The site considered here on Nuclear receptor 2C2-associated protein poses a mixed chemical problem. It is built mostly from loops, where greasy side chains lie among charged groups and backbone atoms that need hydrogen-bond partners. A binder has to cover the first kind of surface while satisfying the second.

Target sequence: MDNHCRVSSVLQRDVKQFGKQFLFDKNEDTCWNSDQGSSQWITIEFPQNVWVSQIHIQFQGGFSSKACILEGCQKDEEFVKIADFYPEDTNAHQRFTFSEQSVHKLKITFTNSTDLFGRIIVYHLDLHGHK

Starting minibinder, 63 residues: MQIISREEGGEEYLSITFPVYFDFDRRRRILIQFIITLKKDPKTGLWKIISIKIYKREIKVNQ

The two are predicted to dock like this:
């Protein structure tokens, strides 16, 4: 996953410390921190269609989401729902498997943050599937 | 240390988040994250702790 990632917000707009790049850098000490707000999200646009069947995600406990929506779409089409998933509020690596989908874009919406202020902190995000 | 404030429905809240690191040896670092939430009593103006959450994560530095 690379350079077409977008996120809903970054804490204090400090992209150097809390930016989206830390979702994919495989560094255990760096993470994306959203700002406060009622709904946070990540979108990923692939350079070509890919088949996706599993999400691998690690939150900071206390800044996770009890409910998440996964959406996807083809190029130039509207997002459609692929799955709901329900993480545990821990620091553990968690995996969520769903029916294989071919997509150009993916969106993960964190709909129920465990933080009173609606923040989300993610150390690691990885998407698994095939071509 | 991070301090964030929010007002909702006429109520004022503070969130204080700070890490504590323990280096036991060259191979292990433990991070303990404290998340403290306070609410202001609107009549007295005093801040009261309403939640303390603590999360622990171990980081391996060398293999």
């Amino acid at each position: 996953m690379d350079n077409h990632c977008r996120v809903s917000s970054v804490l204090q707009r400090d992209v150097k410390q809390f930016g989206k790049q830390f979702l994919f850098d495989k560094n255990e000490d760096t993470c994306w921190n959203s700002d406060q707000g009622s709904s946070q999200w990540i979108t990923i646009e692939f350079p070509q269609n890919v088949w996706v069947s599993q999400i691998h995600i690690q939150f900071q406990g206390g800044f996770s989401s009890k409910a998440c929506i996964l959406e996807g779409c083809q190029k130039d089409e509207e997002f459609v729902k692929i799955a709901d998933f329900y993480p545990e509020d821990t620091n553990a690596h968690q995996r969520f498997t769903f029916s294989e989908q071919s997509v150009h874009k993916l969106k993960i919406t964190f709909t129920n943050s465990t933080d009173l202020f609606g923040r989300i902190i993610v150390y690691h995000l990885d998407l698994h599937g095939h071509k | 240390m991070q301090i964030i404030s929010r007002e909702e429905g006429g109520e004022e809240y503070l969130s204080i988040t700070f890490p504590v690191y323990f280096d036991f040896d060259r191979r292990r670092r433990i991070l303990i994250q404290f998340i403290i939430t306070l609410k202001k009593d609107p009549k007295t103006g005093l801040w009261k702790i309403i939640s303390i959450k603590i999360y622990k994560r171990e980081i391996k530095v060398n293999q």

The binder presents four strands. The first two meet the target's Leu116, Phe117 and Arg119, the third lies against its Gln60, Gly62 and Phe63, and the fourth reaches its Glu28, Asp89, Asn91, Thr114 and Tyr123. Every structure and outcome here is a computed prediction, with no binding measurements behind it. Each round changes the parent sequence, meaning the best design so far, and is judged against it.

## Round 1: I4V, Y13D, I35M

With I4V, Y13D and I35M, the design underperforms in silico by a large margin. In the parent, binder Ile4 and Tyr13 both rest on the target's Phe117, while binder Ile35 covers target Gly62 and Phe63. The variant cannot be placed reliably, so its contacts are unknown. Swapping an aromatic ring for a carboxylate beside hydrophobic surface is a plausible cause.

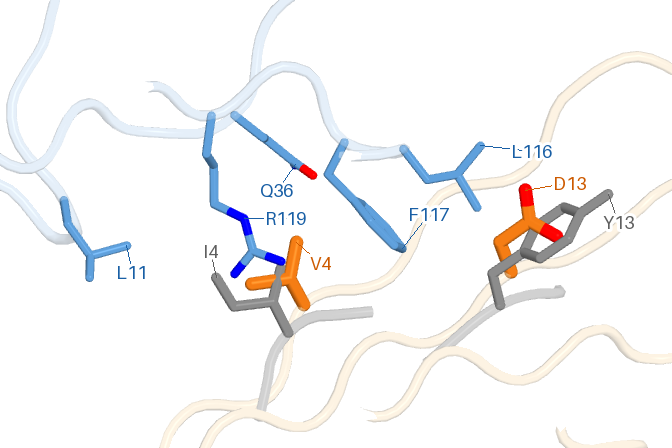
I4V and Y13D near target Leu116, Phe117 and Arg119, with old side chains gray, new ones orange and target residues blue. Throughout, dashed lines are the polar contacts of just the one model drawn; a bond that most other predictions lack is treated as absent in the text.

## Round 2: S15E, Q33R, Y55H

The combination of S15E, Q33R and Y55H underperforms in silico, with no dependable binding geometry. The parent's Ser15 hydrogen-bonds to target Arg119, and its Gln33 leans on target Gln60. Binder Tyr55 lies over the target's Gly61 and Gly62, hydrogen-bonding to the Gly62 backbone and to Asp89. A shorter histidine may be unable to span these partners, though the other changes could also contribute.

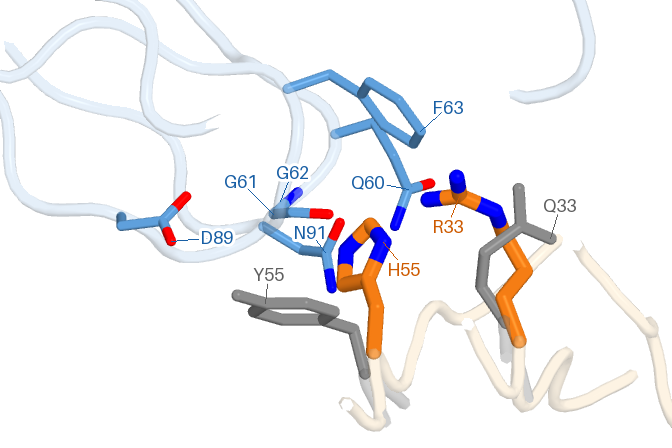
Y55H and Q33R laid onto the parent's pose, near target Gln60, Gly62 and Asp89.

## Round 3: R6M, Q33T

R6M with Q33T strongly outperforms the parent in silico, and both are carried forward. On the first strand, binder Arg6 gives up a hydrogen bond to the target's Leu116 backbone, and Met6 settles against target Phe117 and Arg119. Methionine probably suits this spot because it can cover a ring without putting positive charge beside an arginine. Binder Thr33 only grazes target Gln60. Meanwhile, binder Ile4 shifts from Phe117 and Arg119 to target Leu11, and binder Ser15 leaves Phe117.

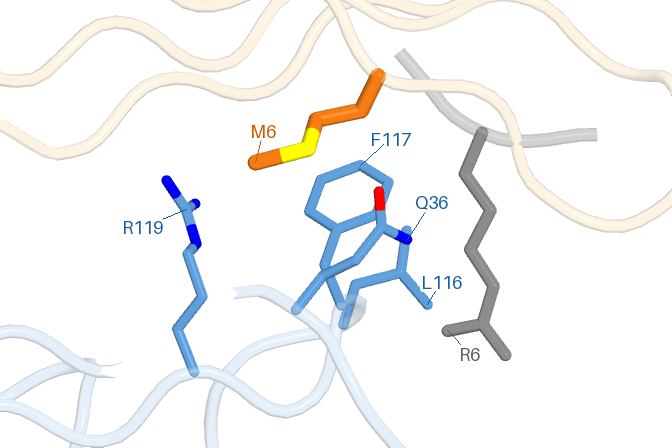
R6M beside target Leu116, Phe117 and Arg119.

## Round 4: K56Y, R57I

Changing the fourth strand with K56Y and R57I gives a design that underperforms badly in silico. No trustworthy complex emerges. Binder Lys56 bonds to target Asn91 through its backbone, which tyrosine could in principle do too. Binder Arg57 hydrogen-bonds to the target's Glu28 backbone and lies along its Asn91 and Tyr123. Isoleucine lacks both that reach and side-chain donors, making it the likelier culprit.

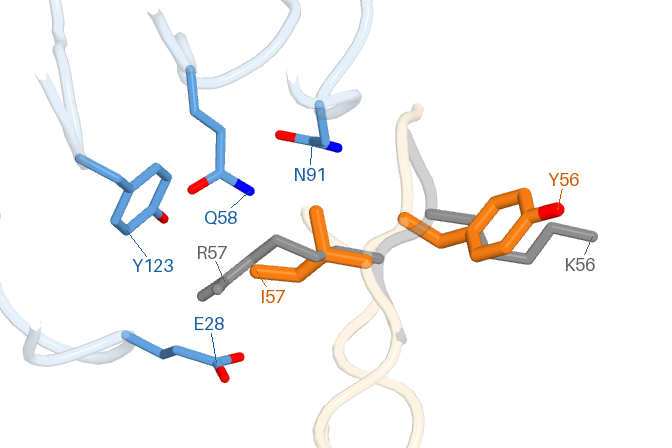
R57I and K56Y laid onto the parent's pose, near target Glu28, Asn91 and Tyr123.

## Round 5: I50V, K53R, R57F

The variant carrying I50V, K53R and R57F heavily underperforms in silico, and its placement is uncertain. In the parent, Ile50 just brushes target Leu116, and Lys53 hydrogen-bonds to the target's Thr114 backbone. The changes at those positions are conservative. Phenylalanine at binder position 57 offers bulk but cannot replace arginine's hydrogen bond, which suggests that nonpolar contact is insufficient there.

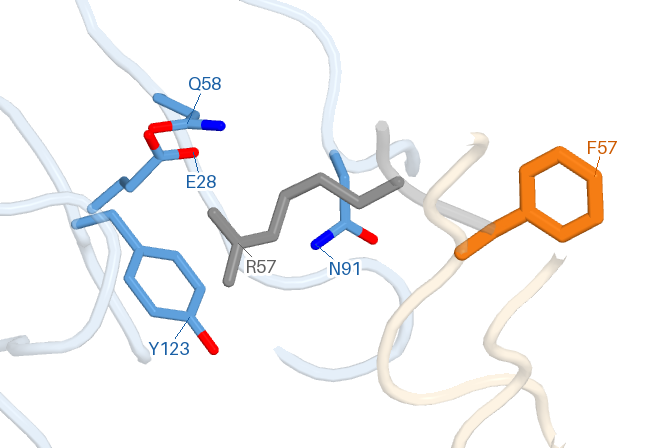
R57F near target Glu28, Asn91 and Tyr123.

## Round 6: Q2G, I4R, E7A, K56R

Together, Q2G, I4R, E7A and K56R underperform in silico by a wide margin. The parent's Gln2 and Glu7 are only marginally engaged, its Ile4 rests on target Leu11, and its Lys56 bonds through the backbone. Arg4 would bring charge to a hydrophobic contact, and glycine may loosen the first strand. Without a reliable model of the complex, both explanations remain conjecture.

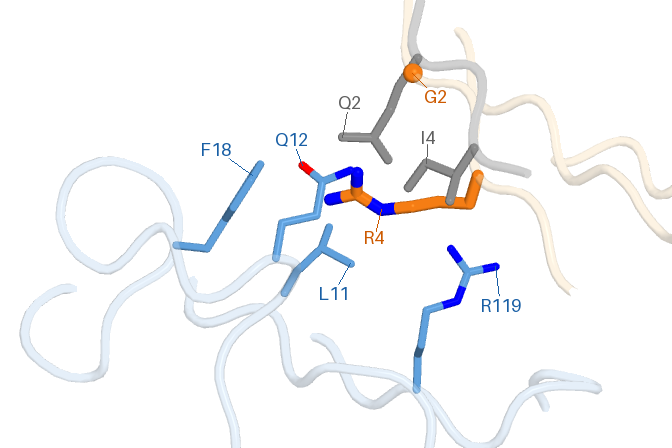
I4R and Q2G laid onto the parent's pose, near target Leu11, Phe18 and Arg119.

## Round 7: E7K, K60M

E7K paired with K60M greatly underperforms in silico and leaves the binding mode unresolved. In the parent, binder Glu7 skims target Gln36, and binder Lys60, in a loop, skims target Glu28. Such faint contacts do not explain so large a loss.

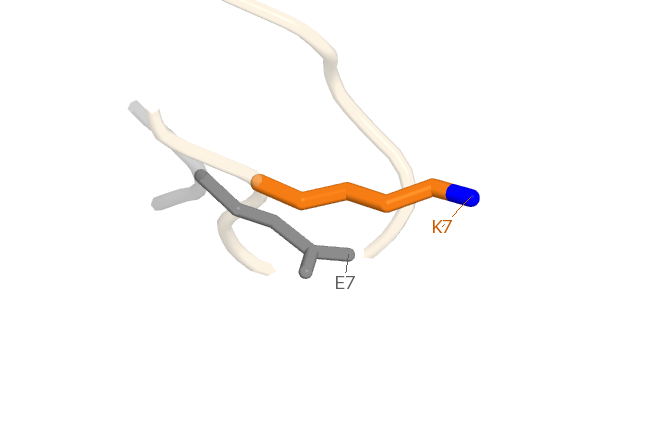
E7K laid onto the parent's pose, with no target residue close enough to be drawn.

## Round 8: Y13F, I35V

Making Y13F and I35V yields a design that underperforms in silico. Binder Phe13 keeps the tyrosine's contacts with target Leu116 and Phe117. Binder Val35 still meets target Phe63 but no longer reaches Gly62. The shorter side chain may cover this loop less well, although an effect of the missing tyrosine hydroxyl cannot be excluded.

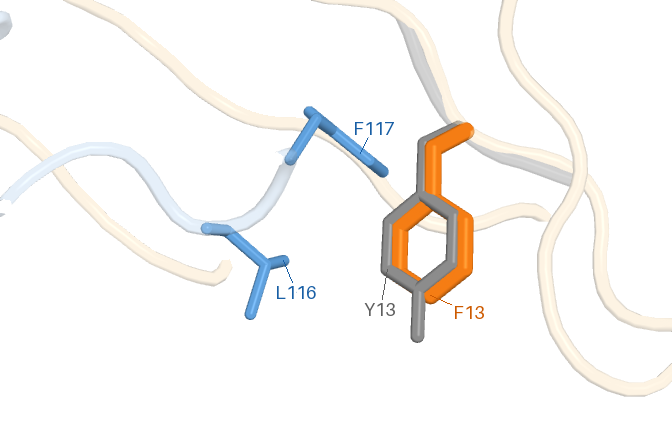
Y13F against target Leu116 and Phe117.

## Round 9: E7L, Y13F, K53Y, I59E

The set E7L, Y13F, K53Y and I59E underperforms severely in silico. The binder adopts a different pose, with its Tyr53 against target Phe63, whereas Lys53 bonds to the Thr114 backbone in the parent. Binder Phe13 retains target Leu116 but loses Phe117, and binder Leu7 and Glu59 find no lasting partners. Glu59 may also be repelled by the target's Glu28 and Asp29, which the parent's isoleucine lightly touches.

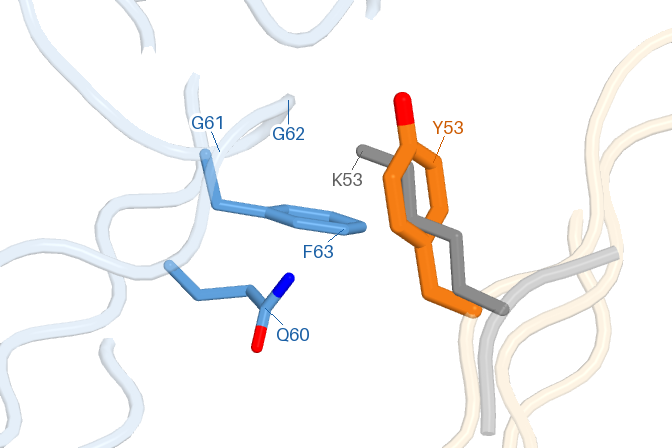
K53Y near target Gly62 and Phe63, with the old binder laid onto the new pose.

## Round 10: E8K, D25N, R29K, T37I

With E8K, D25N, R29K and T37I, the design outperforms its parent in silico and replaces it. Binder Lys8 keeps the glutamate's contact with target Phe117 and adds a hydrogen bond to the Leu116 backbone, where an amine can donate to a carbonyl. Binder Thr37 only grazes Leu116, whereas the more hydrophobic Ile37 sits against Phe117. Binder positions 25 and 29 have no persistent target contact before or after, so the gain probably comes from this better-covered loop.

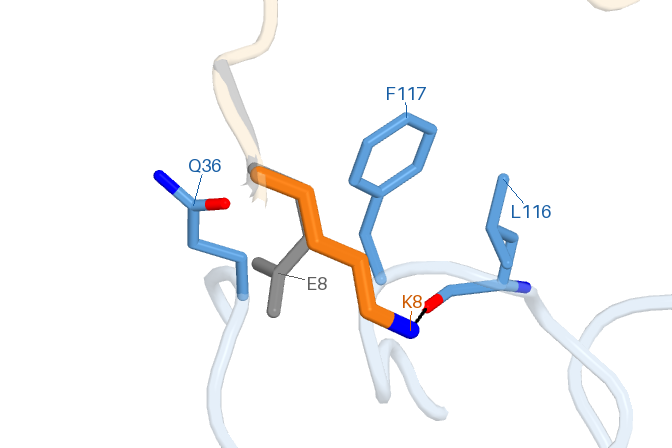
E8K beside target Gln36, Leu116 and Phe117.

## Round 11: Y13F, S15W, R57L, E58D

Y13F, S15W, R57L and E58D make a variant that underperforms drastically in silico, with no convincing docked structure. Tryptophan may be too bulky where binder Ser15 bonds to target Arg119, and leucine cannot supply binder Arg57's bond to the target's Glu28 backbone. The other changes look milder, since binder position 13 keeps a ring and Glu58 has no regular target partner.

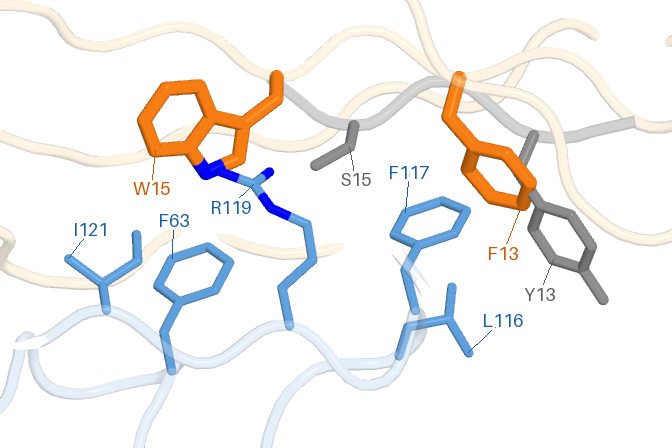
Y13F and S15W near target Leu116, Phe117 and Arg119.

## Round 12: I4V, I35K

The pair I4V and I35K underperforms in silico. Binder Val4 keeps target Leu11 and adds Gln36. Binder Lys35 stays on target Phe63 while gaining a hydrogen bond to the Gly62 backbone and a salt bridge with Asp115. Binder Gln2 and Thr33 also gain contacts. However, binder Lys8 and Ile37 come off target Phe117, and Ser15 loses its bond to Arg119. These losses may outweigh the gains.

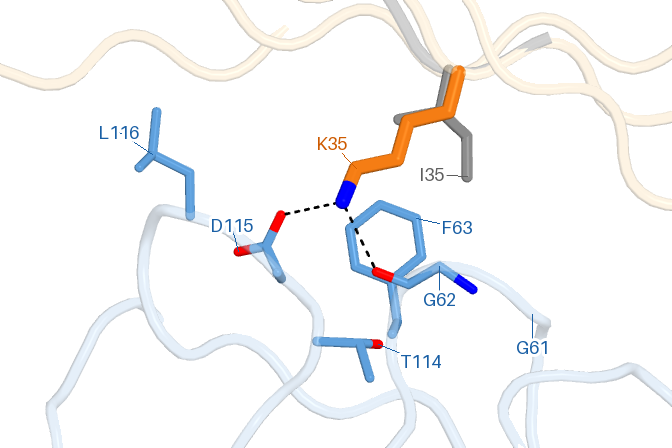
I35K among target Gly62, Phe63 and Asp115.

## Round 13: Q2L, I35K

Combined with Q2L, I35K gives a design that underperforms in silico. Binder Leu2, like the glutamine before it, touches the target only lightly. Lys35 forms the same bonds to target Gly62 and Asp115, while binder Ile37 again leaves Phe117. Binder Lys53 also loses its bond to target Thr114, and Tyr55 loses packing against Asp89.

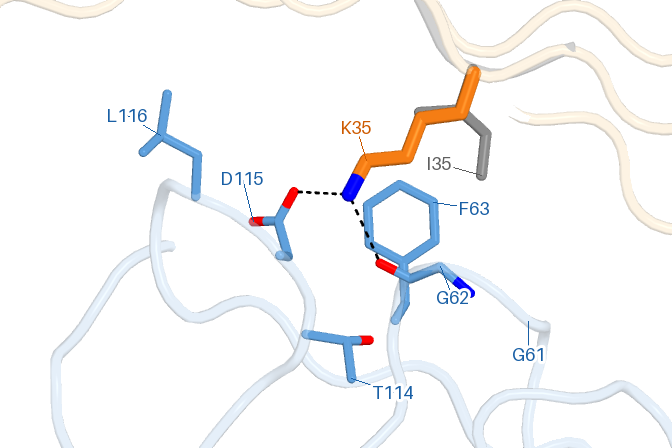
I35K near target Gly62, Thr114 and Asp115.

## Round 14: I35K, I52L, I59A, K60R

The design with I35K, I52L, I59A and K60R underperforms the parent in silico. Binder position 52 stays out of steady contact, and positions 59 and 60 remain peripheral. Lys35 again bridges to target Asp115, and the losses at Phe117 and Arg119 from round 12 recur. Although never tested alone, Lys35 always coincides with Ile37 leaving Phe117, suggesting that its salt bridge comes at the expense of neighboring packing.

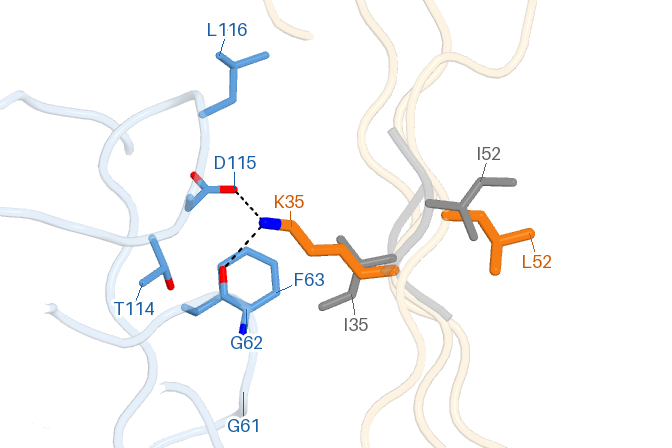
I35K and I52L, shown with target Phe63, Asp115 and Leu116.

## Round 15: Q2L, I4V, I59K

Q2L, I4V and I59K together outperform the parent in silico and are kept. Binder Leu2 turns a glancing contact into hydrophobic packing with target Phe18, while Val4 holds Leu11. Binder Lys59 forms a salt bridge with target Asp29, which isoleucine only brushes, and binder Arg57 now pairs with Asp29 too. Q2L and I4V each appear in weaker designs alongside I35K, so their value seems to depend on context, and no single change can take the credit.

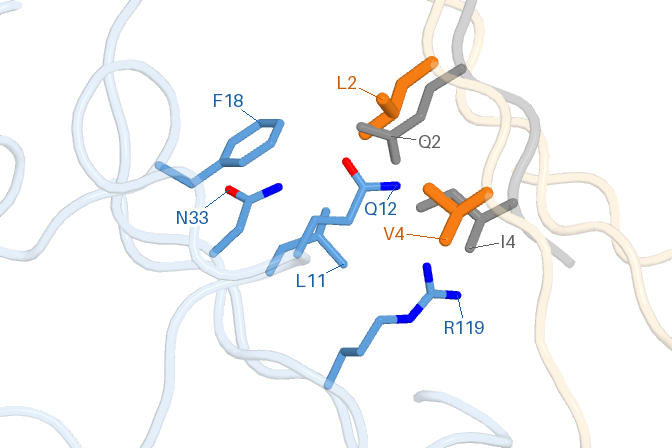
I4V and Q2L near target Leu11 and Phe18.

## Round 16: M6E, I35V, K59R

Introducing M6E, I35V and K59R produces a design that underperforms sharply in silico. Binder Glu6 hydrogen-bonds to target Gln36 and keeps Phe117, but loses methionine's contact with Arg119. Binder Val35 retains target Phe63, and Arg59 forms salt bridges with Glu28 and Asp29. Elsewhere, binder Leu2 slips from Phe18 to Leu11, Val4 moves to Arg119, and Glu7 loses its backbone bond to Gln36. A carboxylate beside Phe117 may unsettle the first strand more than the added charge pairing can repay.

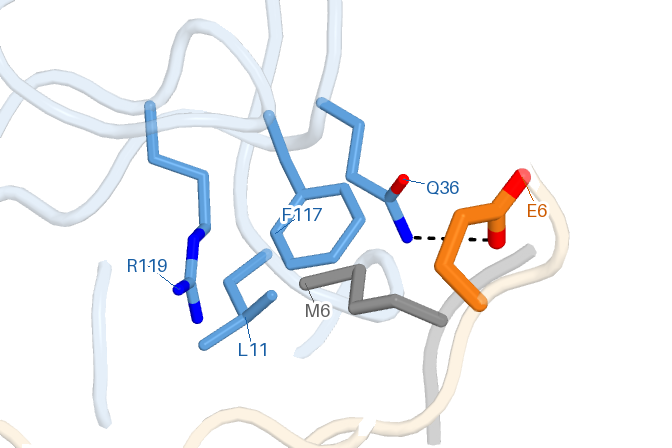
M6E near target Gln36, Phe117 and Arg119.

## What the target wants

The best design comes from round 15. It far outperforms the starting sequence in silico, and its interface is modelled with confidence.

Final sequence: MLIVSMEKGGEEYLSITFPVYFDFNRRRKILITFIIILKKDPKTGLWKIISIKIYKREKKVNQ

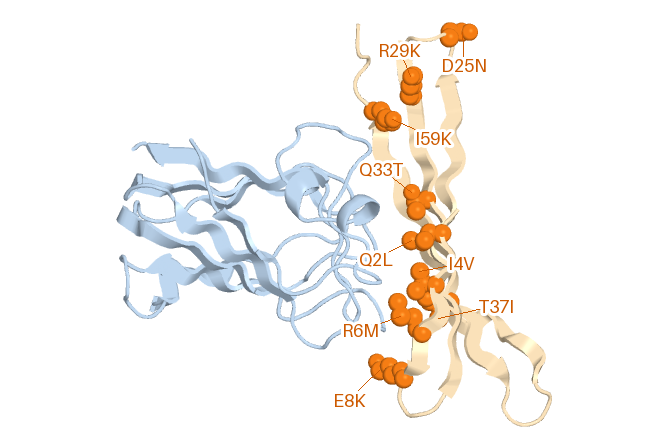
The final complex, with the target pale blue, the binder pale orange and side chains that differ from the start as orange spheres.

Because changes always come in groups, preferences at single positions are inferences. The predictions favor nonpolar cover for the target's Phe117, supplied by binder Met6, Tyr13 and Ile37. Binder Leu2, Val4 and Ile35 do the same for target Phe18, Leu11 and Phe63, respectively.

Around these patches, the models favor well-placed hydrogen bonds. Binder Lys8 and Lys53 reach the target backbone at Leu116 and Thr114, the small Ser15 meets Arg119, and Tyr55 links Gly62 and Asp89. Near the target's acidic Glu28 and Asp29, long positive side chains are preferred, as in binder Arg57 and Lys59.

The predictions argue against charge at binder positions 4, 6, 13 and 35, shortening Ile35, bulk at 15, replacing Tyr55 and nonpolar residues at 57. They also disfavor gaining a salt bridge at the cost of the packing around the target's Phe117.